# Shaping a minibinder against RimM

RimM, here from *Sorangium cellulosum*, is a maturation factor for the small ribosomal subunit. The site on this target spanned helix, strand and loop residues, mixing hydrophobic and charged side chains.

Target sequence: MERRYVPVADVARPHGVQGELRLRLYNEASDLLLTRPPIRLRLPDGSARDAKIVATRPVDKALLVRIAGIDDRDAAEALRGATVCVPRDAFAPLSEGEFYACDVEGARVMTPDGDLLGHVRSLQSYPTCDVLVVERQGADSIEVPLTESFVSSVDAERQVVQLATLEGLV

The starting binder, a helical protein of 86 residues: SKSPLEELKELKEKVGKISEQELKRKLAKFIKRILREKKNLSKLTKLLYEVVLRFLEKMELGDIESRIDELIEVAKEQEEEEEAAQ

Predicted starting complex, target first:
Amino acid sequence: MERRYVPVADVARPHGVQGELRLRLYNEASDLLLTRPPIRLRLPDGSARDAKIVATRPVDKALLVRIAGIDDRDAAEALRGATVCVPRDAFAPLSEGEFYACDVEGARVMTPDGDLLGHVRSLQSYPTCDVLVVERQGADSIEVPLTESFVSSVDAERQVVQLATLEGLV
Amino acid sequence: SKSPLEELKELKEKVGKISEQELKRKLAKFIKRILREKKNLSKLTKLLYEVVLRFLEKMELGDIESRIDELIEVAKEQEEEEEAAQ
């Protein structure tokens, strides 16, 4: 069984001379990397390596990390542009009805009549609700509020999002 | 009264000198107080304190010391920011 890895940050640049890496988190509200999960670094050349976080240090809107074995500027510079990935099985368990964005990206979006409307391109978080951005072939993308009024079900395993209505969406 | 940085340094010095359970109790009390009393923590800093508190009971001594070191660096940064704002 092969582990699924989910990208969660980019290595933006080295910080200082002792090997700290400045990360740009894809979700600034996530505590995932603060738990020091196992990580895989995917470098821009397509290579990958497993790594261990040994320290975290929040700064203004960024996270600094130390990686075992990365102890100077040159070693840190080699990691510039890497993608930080976390095994999917290291994510916190979900309550009933919850799902992670990574689990529904690409899912089919079905109309109430059973027709294919498009596919989930992304999940966007807003202060009042989450919104699915749905990519349609031959048409502009649409935003679907992730509420019971618009979405009757989300089945991440089957990769299906069932709409309750099209009113106000198209 | 002691700054959060001074308190953390005192906890660090107690590693290996008091029981692991007493160290966990003192660190948990410290973190709960910081979360209750400090209103200007960044979101990531608050999350770090919460993560340490959440996993503290299952940590071994070396993990606890590593987290104390991490929090010391956070507290140093906070003091520098507060001094710069004056």

All structures and binding outcomes here were predicted by computer, not measured. Each trial altered the working design, the best binder so far, and was compared with it. Swapped residues belong to the binder, and the partners they touched belong to RimM.

## The hydrophobic patch and Arg36

The first trial put glycine in place of Leu44, which touched target Leu25 and Pro58, and tryptophan in place of both Leu47, which lay against Asp31, and Arg67, which hydrogen-bonded to the Leu34 backbone. Predicted binding deteriorated sharply, leaving no reliable placement. Glycine may have removed packing and loosened the helix.

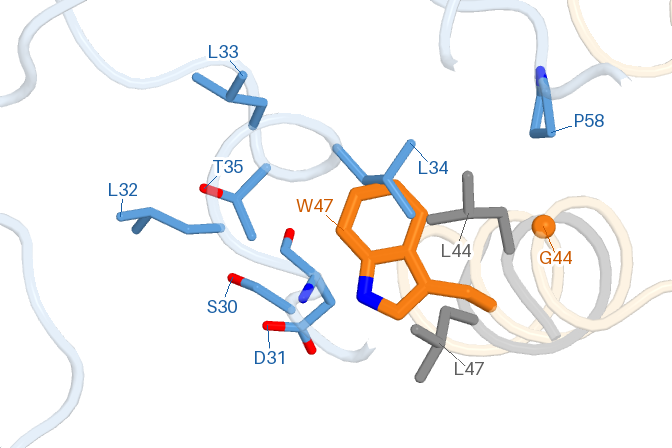
Binder Trp47 and Gly44 overlaid on the earlier pose near Asp31 and Pro58, with old side chains gray, new ones orange and target residues blue. Here and below, any dashes link polar atoms that lie close in one sampled model; the text goes by what most predictions agree on, which may be fewer bonds.

Next came alanine in place of Leu44, methionine in place of Arg67, and isoleucine in place of Leu48, which touched target Leu34 and Pro58. The computed verdict was much worse binding, with uncertain docking. Methionine cannot donate arginine's hydrogen bond, one possible cost.

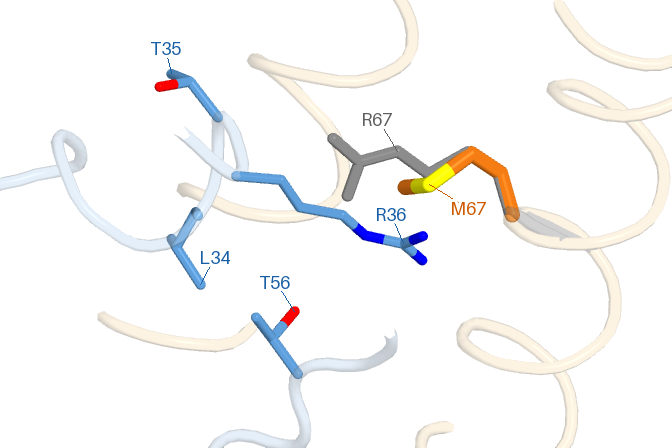
Binder Met67 overlaid near target Leu34 and Arg36.

Isoleucine in place of Leu48 returned, with lysine in place of both Leu44 and Ser66, a hydrogen-bond partner of target Arg36. Predicted affinity fell steeply, and no dependable arrangement emerged. The lysines plausibly brought charge against hydrophobic surface and repelled Arg36.

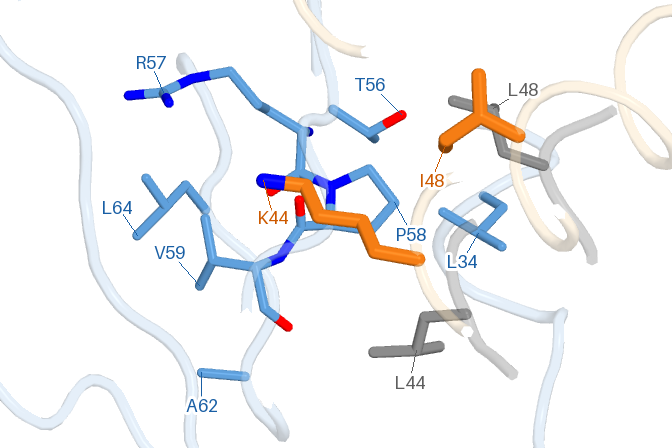
Binder Lys44 and Ile48 overlaid near target Leu34 and Pro58.

Valine went in place of Leu44, and alanine in place of both Arg67 and Lys43, which touched target Ala29. The result was a far weaker predicted binder of uncertain orientation. The shorter side chains may have left gaps.

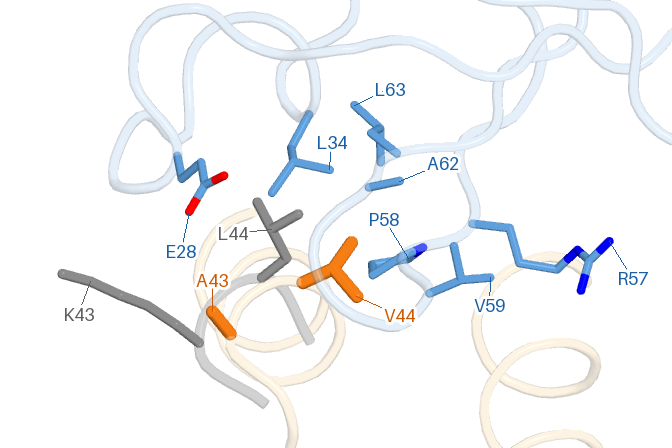
Binder Val44 and Ala43 overlaid near target Glu28 and Pro58.

Phenylalanine in place of Leu44 and glutamate in place of Arg67 accompanied proline in place of Val51, which rested on target Asp31, Leu34 and Thr35. This was highly unfavorable for modelled binding, and contacts were unresolved. Proline probably disrupted helix 3, masking any attraction between glutamate and target Arg36.

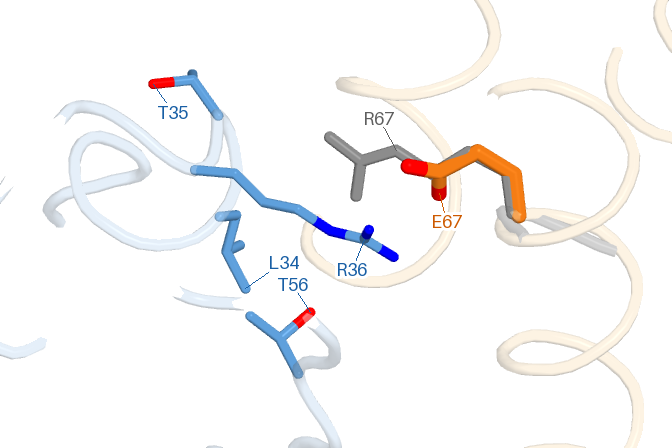
Binder Glu67 overlaid near target Leu34 and Arg36.

## Around Thr35 and Pro58

Still on the starting design, leucine went in place of Phe55, which only grazed target Thr35. This boosted predicted binding and was carried forward. Leu55 settled against Thr35, suggesting that it fitted there better than the bulky ring.

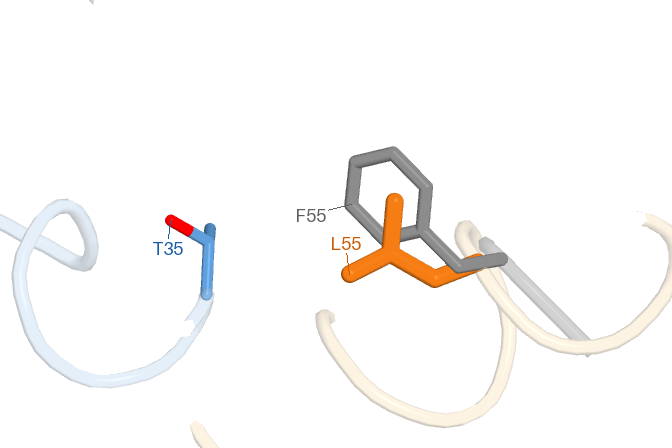
Leucine in place of binder Phe55 beside target Thr35.

Methionine then went in place of Leu44, aspartate in place of Glu77, which formed a salt bridge with target Arg57, and alanine in place of Glu83, which had no lasting partner. Predicted binding improved, and all three entered the working design. Met44 touched target Leu34 and Pro58, Asp77 kept the bridge, and binder Lys43 left Ala29. Flexible methionine may have suited the patch, although its contribution was not isolated.

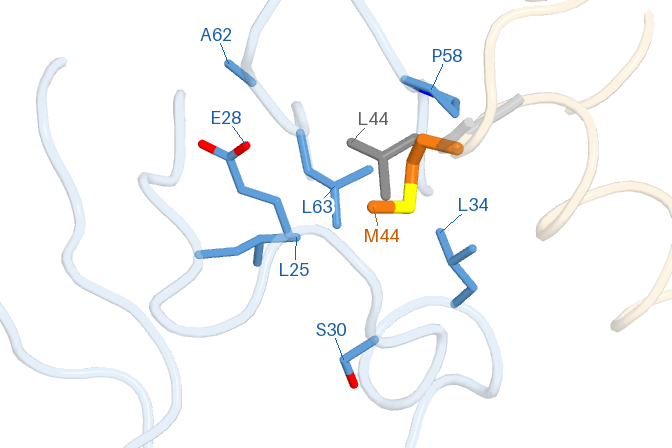
Methionine in place of binder Leu44 near target Leu34 and Pro58.

## Asp31, Thr56 and the target arginines

Binder Glu70 formed a salt bridge with target Arg36 and hydrogen-bonded to the side chain and backbone of Thr56. Methionine took its place, alongside threonine in place of Asp77 and asparagine in place of Thr45, which skimmed Pro58. The verdict was much poorer predicted binding, without a trustworthy geometry. Removing the acids facing Arg36 and Arg57 likely contributed.

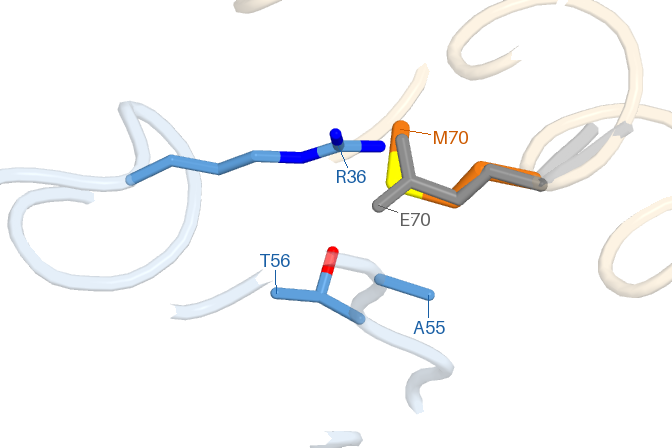
Binder Met70 overlaid near target Arg36 and Thr56.

When valine alone went in place of Arg54, the salt-bridge partner of target Asp31, predicted affinity fell sharply. Val54 made no lasting contact, suggesting that this position needed arginine's reach and positive charge.

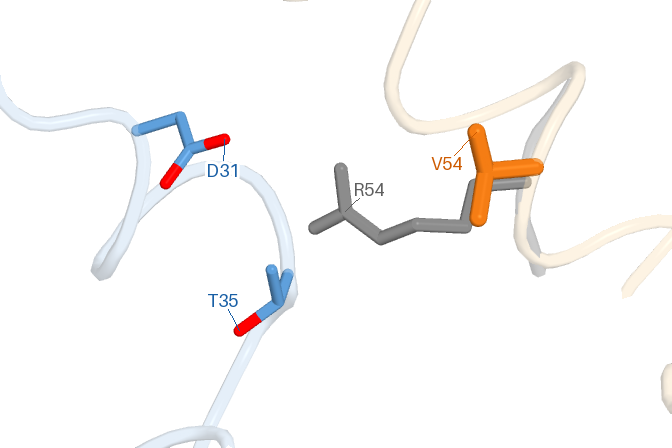
Valine in place of binder Arg54 near target Asp31 and Thr35.

Glutamine in place of Arg67 and threonine in place of Glu70 came with tyrosine in place of Glu73, which brushed target Arg57. The binder ended up much weaker in the prediction, its position unclear. The polar network around target Arg36 and Thr56 had probably suffered.

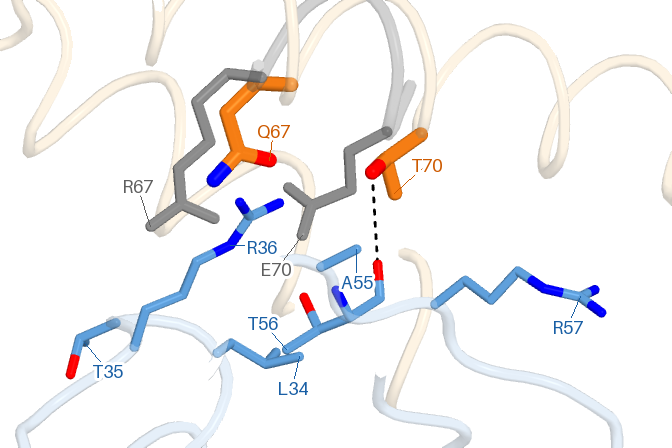
Binder Thr70 and Gln67 near target Arg36 and Thr56.

The next trial put tyrosine in place of Arg54 and changed two neighbors of target Leu34, with phenylalanine in place of Leu48 and lysine in place of Arg67. This was strongly unfavorable for computed binding, with no credible docking. Tyrosine could not preserve the Asp31 salt bridge, and phenylalanine may have crowded the patch.

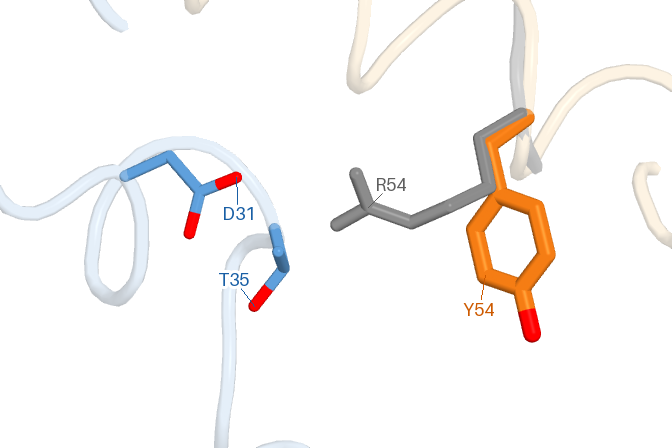
Binder Tyr54 overlaid near target Asp31 and Thr35.

Leucine in place of the now unpartnered Lys43 joined histidine in place of Arg54 and serine in place of Glu70. Together they greatly reduced predicted binding and left the placement doubtful. Mostly neutral histidine and short serine probably forfeited the bridges to target Asp31 and Arg36.

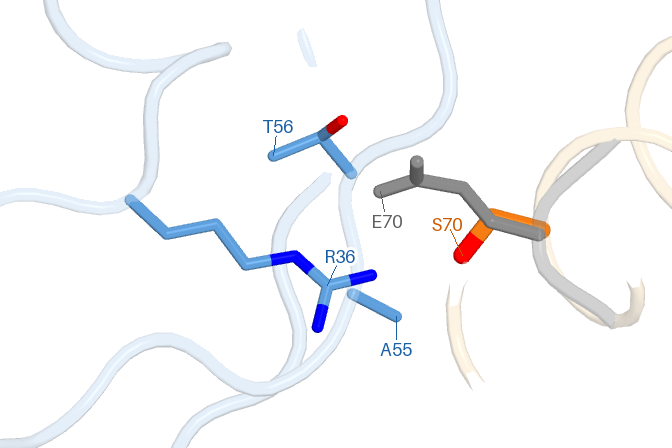
Binder Ser70 overlaid near target Arg36 and Thr56.

## Helix 3 and the Ala29 loop

Methionine went in place of Leu47, isoleucine in place of Leu55 and glutamine in place of Glu73, which had faced target Asp31, Thr35 and Arg57 respectively. Predicted binding stayed about the same, so none was kept. Met47 reached Ala29, Ser30 and Asp31, Gln73 met Arg57, and binder Met44 traded Leu34 for Leu25 and Leu63. Ile55 lost hold of Thr35, perhaps offsetting these gains.

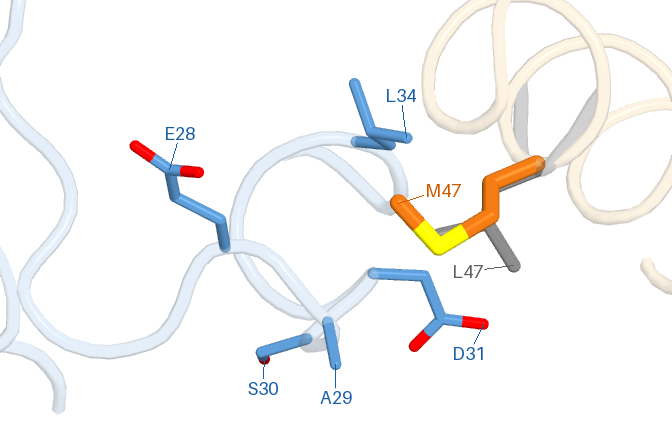
Methionine in place of binder Leu47 near target Ala29, Ser30 and Asp31.

Glutamine in place of Met44, methionine in place of Leu48 and leucine in place of Arg67 all changed residues touching target Leu34. The computed verdict was far weaker binding, with no secure fit. Added polarity in the patch and a lost hydrogen bond were plausible causes.

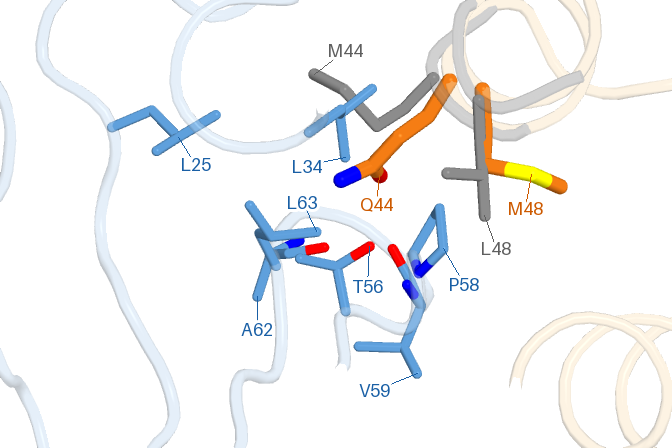
Binder Gln44 and Met48 overlaid near target Leu34 and Pro58.

Beside target Thr35, aspartate went in place of Val51 and methionine in place of Leu55, while lysine replaced Glu70. Expected affinity dropped steeply, and the contacts could not be trusted. Aspartate may have repelled target Asp31, and lysine Arg36.

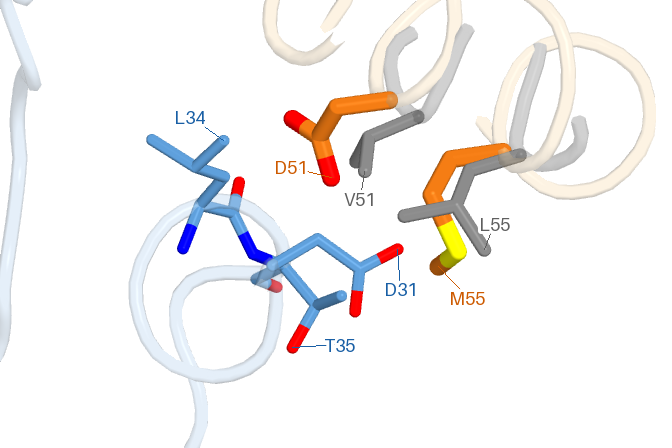
Binder Asp51 and Met55 overlaid near target Asp31 and Thr35.

Lysine in place of Met44 and glutamine in place of Val51 accompanied alanine in place of Ser66, then hydrogen-bonded to target Arg36 and the Val54 backbone. This gave a much weaker predicted binder with no settled orientation. Polar side chains probably suited the surface around target Leu34 poorly.

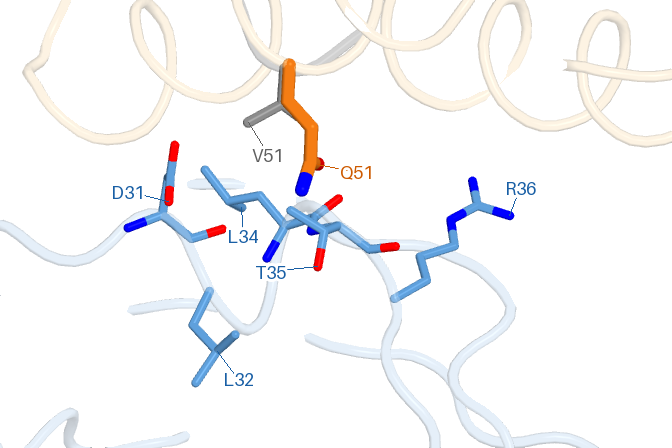
Binder Gln51 overlaid near target Asp31, Leu34 and Thr35.

Methionine in place of Leu47, beside target Asp31, returned with glutamate in place of Lys14 and aspartate in place of Glu60, neither of which had a steady partner. The set was favorable for predicted binding and was kept. Met47 again added Ala29 and Ser30, and binder Met44 shifted as before, while Leu55 held Thr35. Broader packing likely helped, though the other swaps may have contributed in ways the contacts did not reveal.

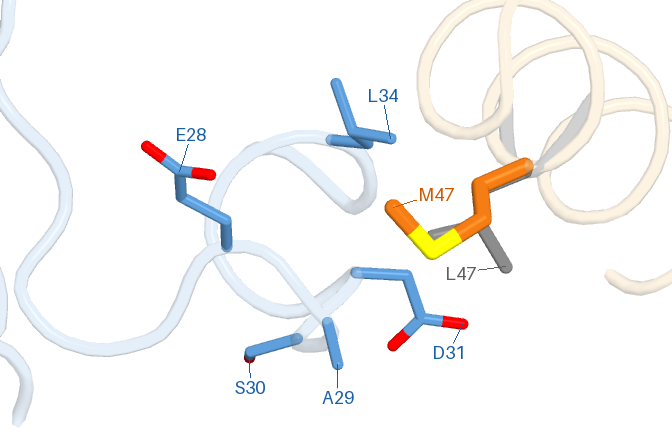
Methionine in place of binder Leu47 beside target Ala29, Ser30 and Asp31.

## The whole interface

That trial gave the best design overall, with a confidently modelled interface and far better predicted binding than the start. It carried the new residues Glu14, Met44, Met47, Leu55, Asp60, Asp77 and Ala83.

Final sequence: SKSPLEELKELKEEVGKISEQELKRKLAKFIKRILREKKNLSKMTKMLYEVVLRLLEKMDLGDIESRIDELIEVAKDQEEEEAAAQ

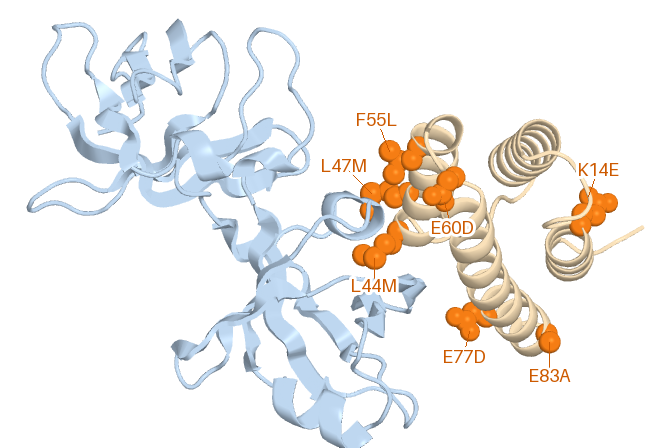
The final complex, with RimM pale blue, the binder pale orange and side chains that differ from the start as orange spheres.

The predictions favored a nonpolar face on binder helix 3: Met44 against target Leu25, Pro58 and Leu63, Met47 along the Ala29 loop, Leu48 and Val51 around Leu34, and Leu55 on Thr35. Beside it, they favored long, positive Arg54 opposite target Asp31. On helix 4, they favored acids at 70 and 77 facing target Arg36 and Arg57, with hydrogen bonds from Glu70 to Thr56, Ser66 to Arg36, and Arg67 to the Leu34 backbone.

They disfavored combinations that put polar or helix-breaking residues in the nonpolar face, removed or reversed the paired charges, or replaced binder Arg67, despite its closeness to the like-charged target Arg36. Only binder positions 54 and 55 were tested alone, so the other preferences remained inferences from contacts and grouped swaps.